Q: A methionine sits where a loop runs into a strand on the target, a cupin type-2 domain-containing protein. How does a nanobody meet that surface?

The target: MRPEYGVLVCRLLEHLPKPVATGFGTSIVEVVPGGAVDLHSHHEHELWVLISGSGLFEADGQTTPVTGTMLFYIAPHQMHAIRNTDPEISLNFLSMWWD

The starting nanobody: EVQLLESGGGEVQPGGSLRLSCAASGFTVNRAMMSWYRQAPGKQREWVSTIRSGEPILYAESVKGRFTISRDNAKNTLYLQMSSLRAEDTAVYYCAAYLIGPGGLVIVIGANYAYWGQGTLVTVKP

A: Its CDR3 pairs with the strand carrying that methionine, target M70, while CDR2 meets the adjoining loop. Numbering runs sequentially along each chain. All structures and outcomes here are model predictions, untested by experiment.

Q: The start is our first incumbent, the design to beat. What is expected from the binder replacements M33Y and R52Q?

A: Binder M33 rests against target M70, while R52 hydrogen-bonds to the backbone of target T67 and T69. Binding is likely much impaired. No reliable pose emerges, and the two effects cannot be separated.

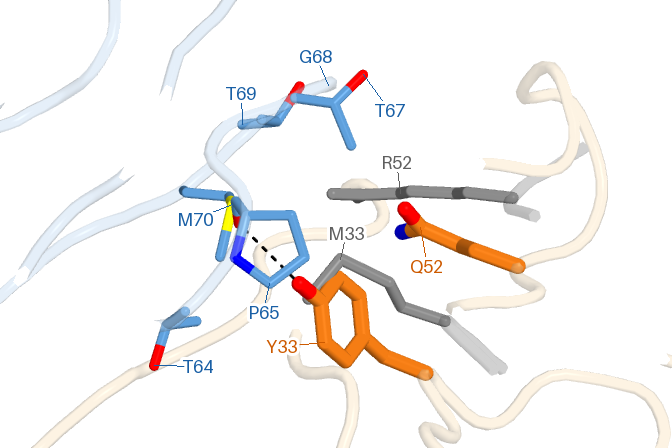
M33Y and R52Q, with old side chains gray, new ones orange, and target residues including T67, T69 and M70 blue. Throughout, dashed lines are the polar contacts of just the one model drawn; the text follows the consensus of the predictions, so the two can differ.

Q: What happens to binding with R52A, G104K and A111L?

A: Binder R52 holds the target loop, G104 grazes target T69, and A111 touches target Q62. Binding likely goes down. A52 has no steady contact, K104 still only grazes, and L111 meets target D60. Losing arginine's hydrogen bonds plausibly contributes.

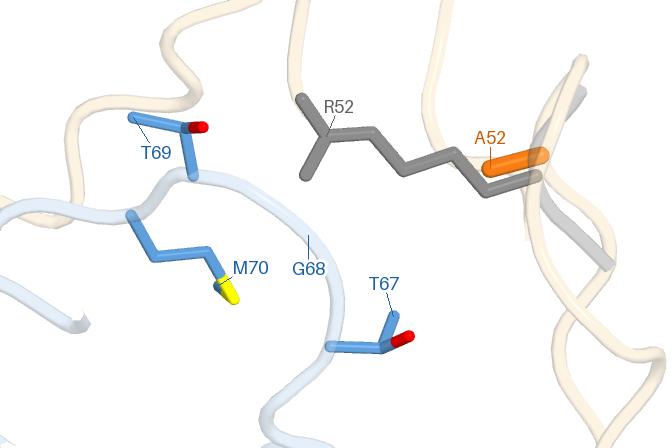
R52A beside target T67, G68 and T69.

Q: How would M33T with L105H affect complex formation?

A: Binder M33 touches target M70, and L105 lies against target T69, M70 and L71. Complex formation is predicted to be strongly disfavoured, with no dependable pose. More polar side chains may suit this greasy patch poorly.

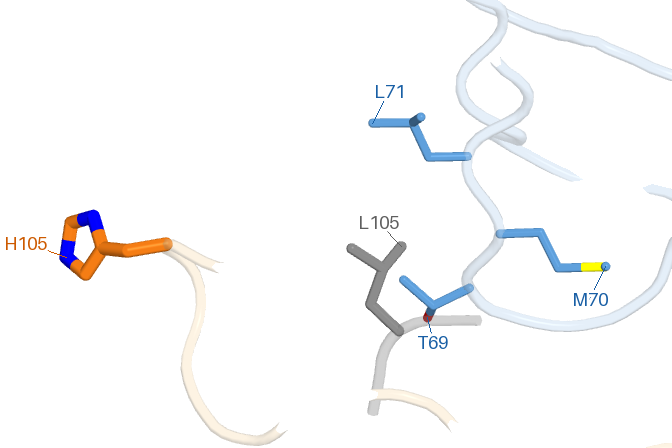
L105H, laid onto the earlier pose, near target T69, M70 and L71.

Q: Can I order M33L, E55V and V106W and expect to keep binding?

A: Binder M33 and V106 touch target M70, and E55 hydrogen-bonds to target T67. Binding likely drops sharply, so no. The pose is uncertain, but tryptophan may be too bulky where the strands pair.

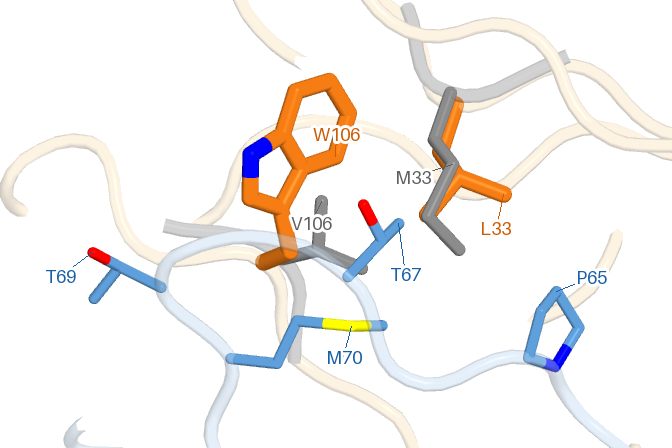
V106W and M33L around target P65, T69 and M70.

Q: How should Y98N, G103Y and A111G compare with the incumbent?

A: Binder Y98 touches target T64, G103 grazes target T69, and A111 meets target Q62. Binding is likely improved, making this the incumbent. N98 lacks steady contact and Y103 only grazes, but G111's backbone hydrogen-bonds to target Q62 and T64. Binder G110 also pairs with target Y73, and binder Y113 reaches target T64. Glycine's flexibility may let CDR3 settle closer, though no replacement is isolated.

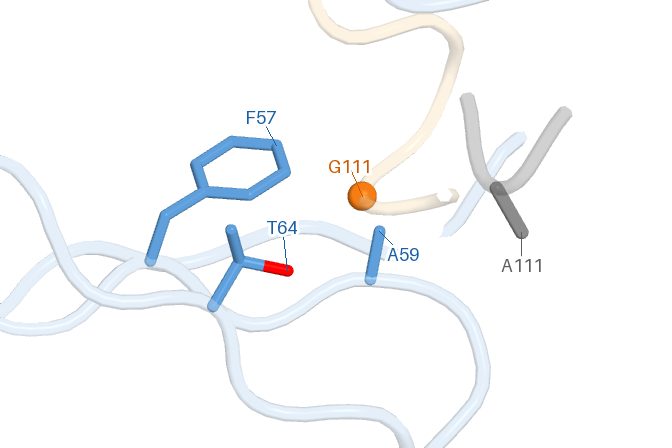
A111G, with the old binder laid onto the new pose, near target F57, A59 and T64.

Q: Where does binding go with M33L, N98H and I107V?

A: Binder M33 now touches target P65 and M70, N98 has no steady partner, and I107 contacts target L71. Binding likely goes up, and all three carry forward. L33 keeps target M70, H98 brushes target T64, and V107 keeps target L71. Binder G111 loses its hydrogen bonds, so the contacts do not explain the gain.

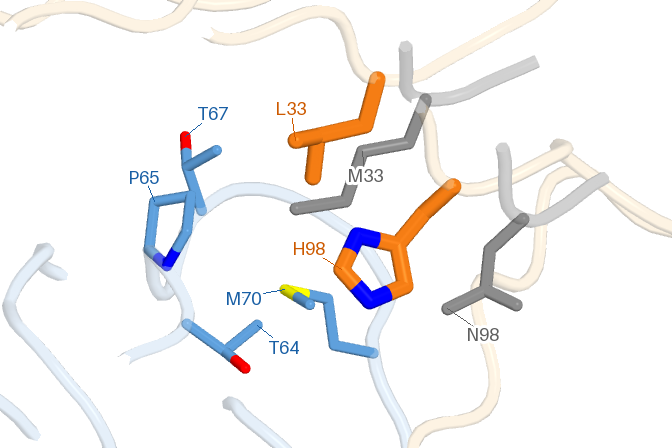
M33L and N98H near target T64, P65 and M70.

Q: Predict the effect of R52Y and L105V on complex formation.

A: Binder R52 bonds to the target loop's backbone, and L105 spans target T69 to L71. Complex formation is predicted to be heavily disfavoured. Y52 keeps the hydrogen bond to target T69 but not T67, V105 reaches only target T69, and binder V107 leaves target L71. Both the lost bond and thinner packing may matter.

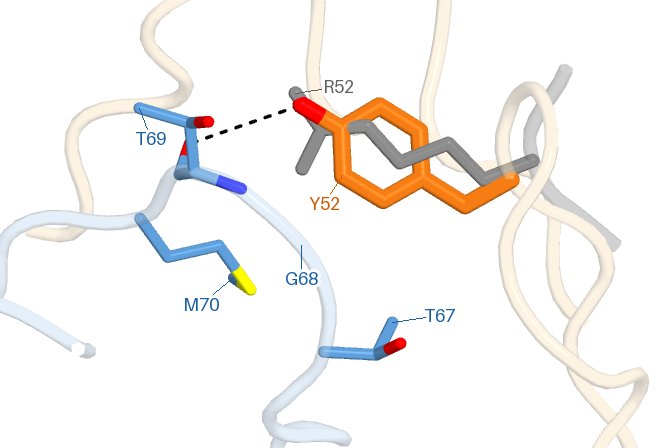
R52Y beside target T67, G68 and T69.

Q: Can I order L58F, V106A and V108A and expect to keep binding?

A: Binder L58 touches target S54 and T67, V106 target M70, and V108 target T64 and F72. No, binding likely falls steeply. F58 keeps its partners and both alanines keep their backbone pairing, but they no longer reach target M70 and T64. This suggests the paired strand also needs side-chain packing.

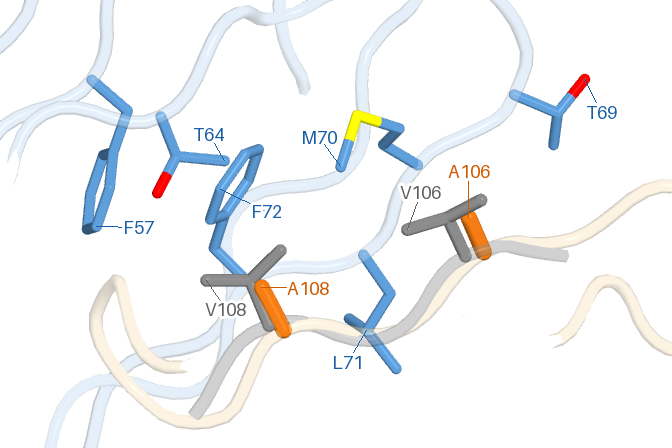
V108A and V106A near target T64, M70 and F72.

Q: What is expected of R52K with G104F?

A: Binder R52 bonds to target T67 and T69 and covers G68, while binder G104 grazes target T69. Binding is likely impaired. K52 retains only the bond to target T67, and F104 adds little. Lysine probably cannot bridge the loop as arginine's forked tip does.

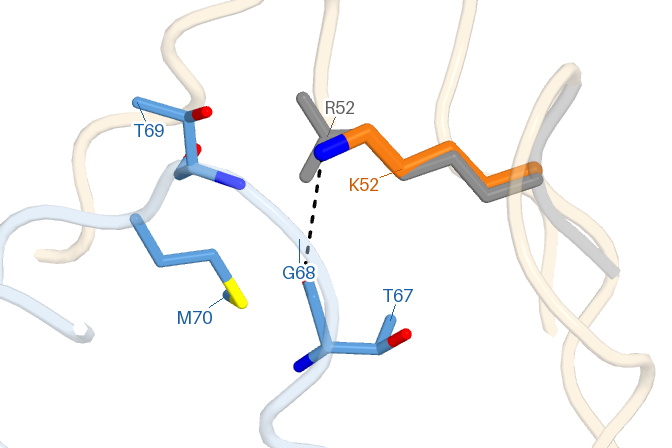
R52K beside target T67, G68 and T69.

Q: What happens to binding with S35L, R52Q and L58S?

A: Binder S35 brushes target P65, R52 bridges the loop, and L58 contacts target S54 and T67. Binding likely goes far down. L35 settles against target P65, but Q52 only skims target T67 and S58 has no steady partner. CDR2's loosened hold probably outweighs the added packing.

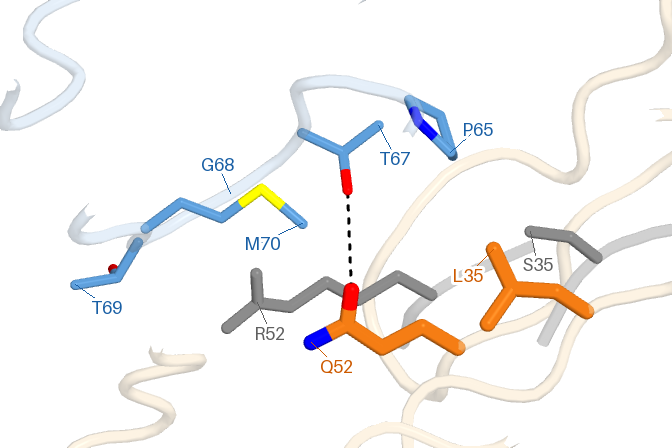
R52Q and S35L near target P65, T67 and T69.

Q: How would S35I, V106W and Y113T affect complex formation?

A: Binder S35 brushes target P65, V106 rests on target M70, and Y113 on target T64. Complex formation is predicted to be strongly disfavoured. Again a W106 variant has no convincing pose, which hints at crowding without proving it.

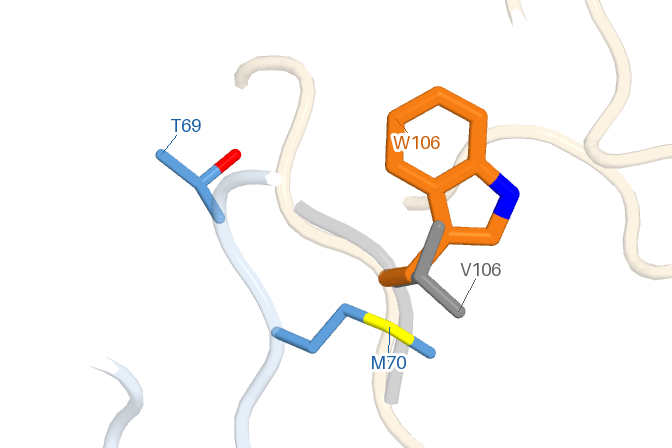
V106W beside target T69 and M70.

Q: Can I order L33M with Y113N and expect to keep binding?

A: Binder L33 touches target M70, and Y113 target T64. Yes, binding should improve by prediction, and this becomes the incumbent. M33 reaches both target P65 and M70, while N113 makes no steady contact. Methionine's reach may help, but leucine also featured in an improved variant, so the credit is uncertain.

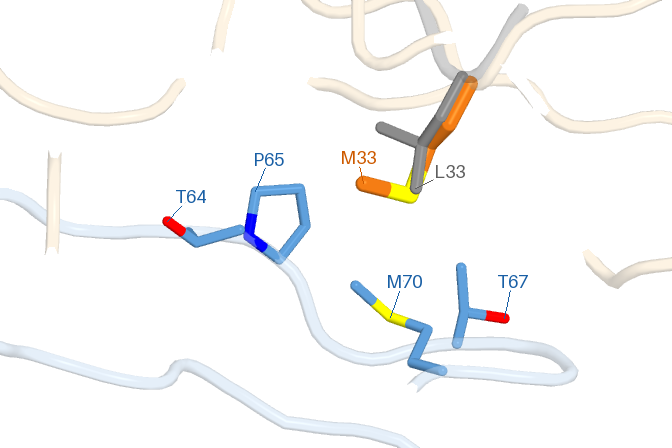
L33M near target P65 and M70.

Q: How should a trial of H98Y and I109A compare with that incumbent?

A: Binder H98 grazes target T64, and I109 target Y73. Binding is likely impaired. Y98 presses on target T64, while A109 contacts target F57 and I74 and hydrogen-bonds through its backbone to target Y73 and Q78. However, binder L105 loses packing and V106 loses its bond to target T69. The strand pairing seems to shift, perhaps at a net cost.

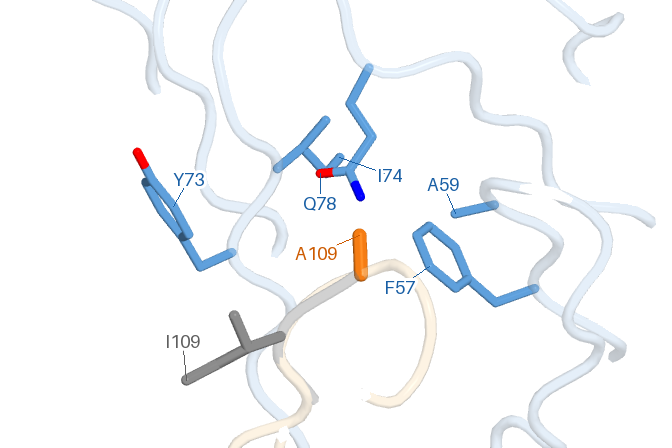
I109A among target F57, Y73, I74 and Q78.

Q: Where does binding go with L58P, V106N and V108G?

A: Binder L58 contacts target S54 and T67, V106 target M70, and V108 now target F57, T64 and F72. Binding likely plunges, and no reliable pose emerges. Removing both valines plausibly costs hydrophobic contact and strand character, while proline may distort the backbone.

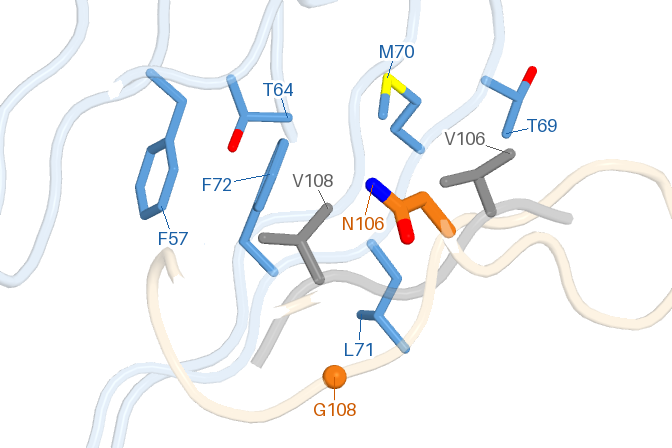
V108G and V106N near target F57, M70 and F72.

Q: Predict the effect of G104Q and G110M on complex formation.

A: Binder G104 skims target T69, and G110 pairs with target Y73. Complex formation is predicted to be about unaffected, so the incumbent stays. Q104 remains peripheral, and M110's backbone bonds to target Q62 instead, possibly an even trade.

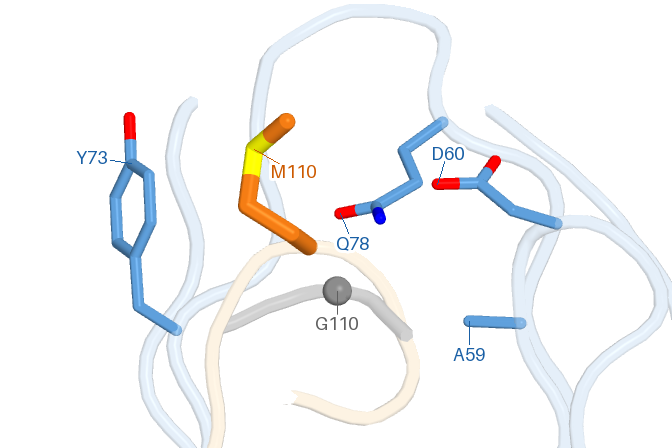
G110M near target A59, D60, Y73 and Q78.

Q: Can I order T50D, L58Q and V108Q and expect to keep binding?

A: Binder T50 touches target P65, L58 target S54 and T67, and V108 target F57, T64 and F72. No, binding likely drops severely. The pose is unresolved, but burying charged or polar groups against proline and phenylalanines is probably costly.

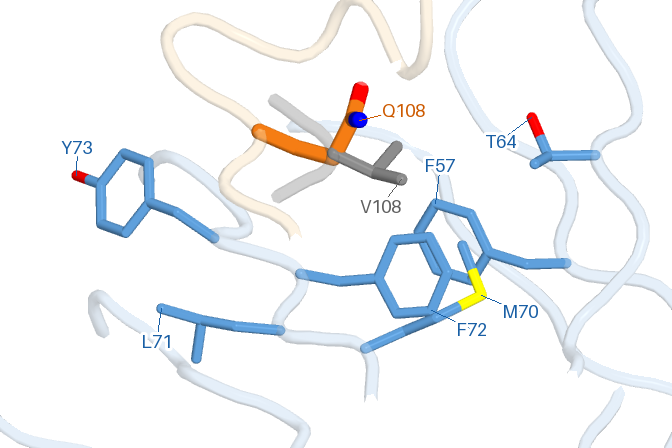
V108Q near target F57, T64 and F72.

Q: What is expected from R52Y, G111D and N112D?

A: Binder R52 bridges the loop, G111 brushes target A59, Q62 and Q78, and N112 grazes target Q62. Binding is likely much impaired. Y52 touches target T67 without hydrogen bonds, D111 meets target Q62, and D112 has no steady contact. The lost loop bonds are a plausible cause, though the added negative charges may contribute.

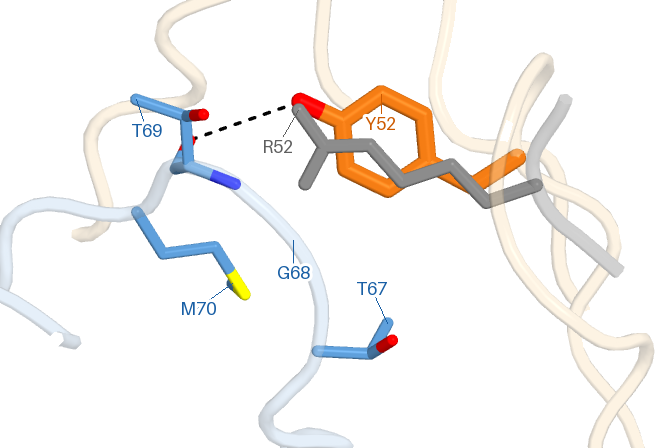
R52Y beside target T67, G68 and T69.

Q: Which design comes out best overall?

A: The incumbent from the L33M and Y113N trial, predicted to bind far better than the start through a confidently modelled interface. Its net replacements are Y98H, G103Y, I107V, A111G and Y113N.

Its sequence: EVQLLESGGGEVQPGGSLRLSCAASGFTVNRAMMSWYRQAPGKQREWVSTIRSGEPILYAESVKGRFTISRDNAKNTLYLQMSSLRAEDTAVYYCAAHLIGPYGLVVVIGGNNAYWGQGTLVTVKP

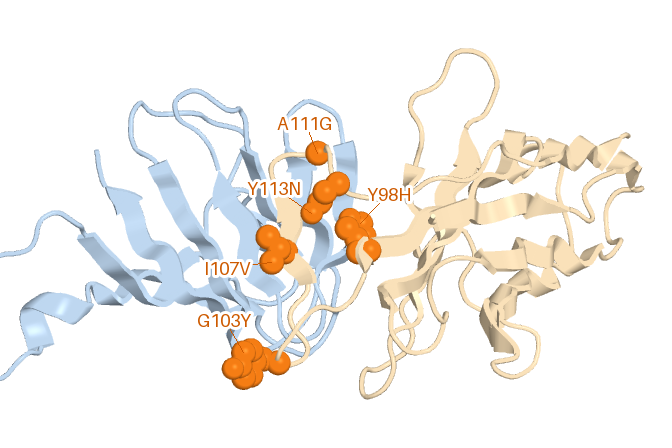
The final complex, with the target pale blue, the binder pale orange, and side chains differing from the start as orange spheres.

Q: What does this target want from a binder?

A: The predictions favour a CDR3 strand paired with the backbone of target T69, L71 and Y73, carrying moderately sized hydrophobic side chains: binder L105 and V106 at target M70, V107 at target L71, and V108 against target F57 and F72. They also favour binder R52 bridging the target loop; every variant replacing it fares worse, though always alongside other replacements. Binder M33, W47 and T50 cover target P65, binder L58 lies against target T67, and glycine at binder position 111 may lend useful flexibility.

They argue against tryptophan at binder position 106, tiny or polar side chains at 106 and 108, and new contacts gained at the expense of the existing strand pairing or the loop's hydrogen bonds.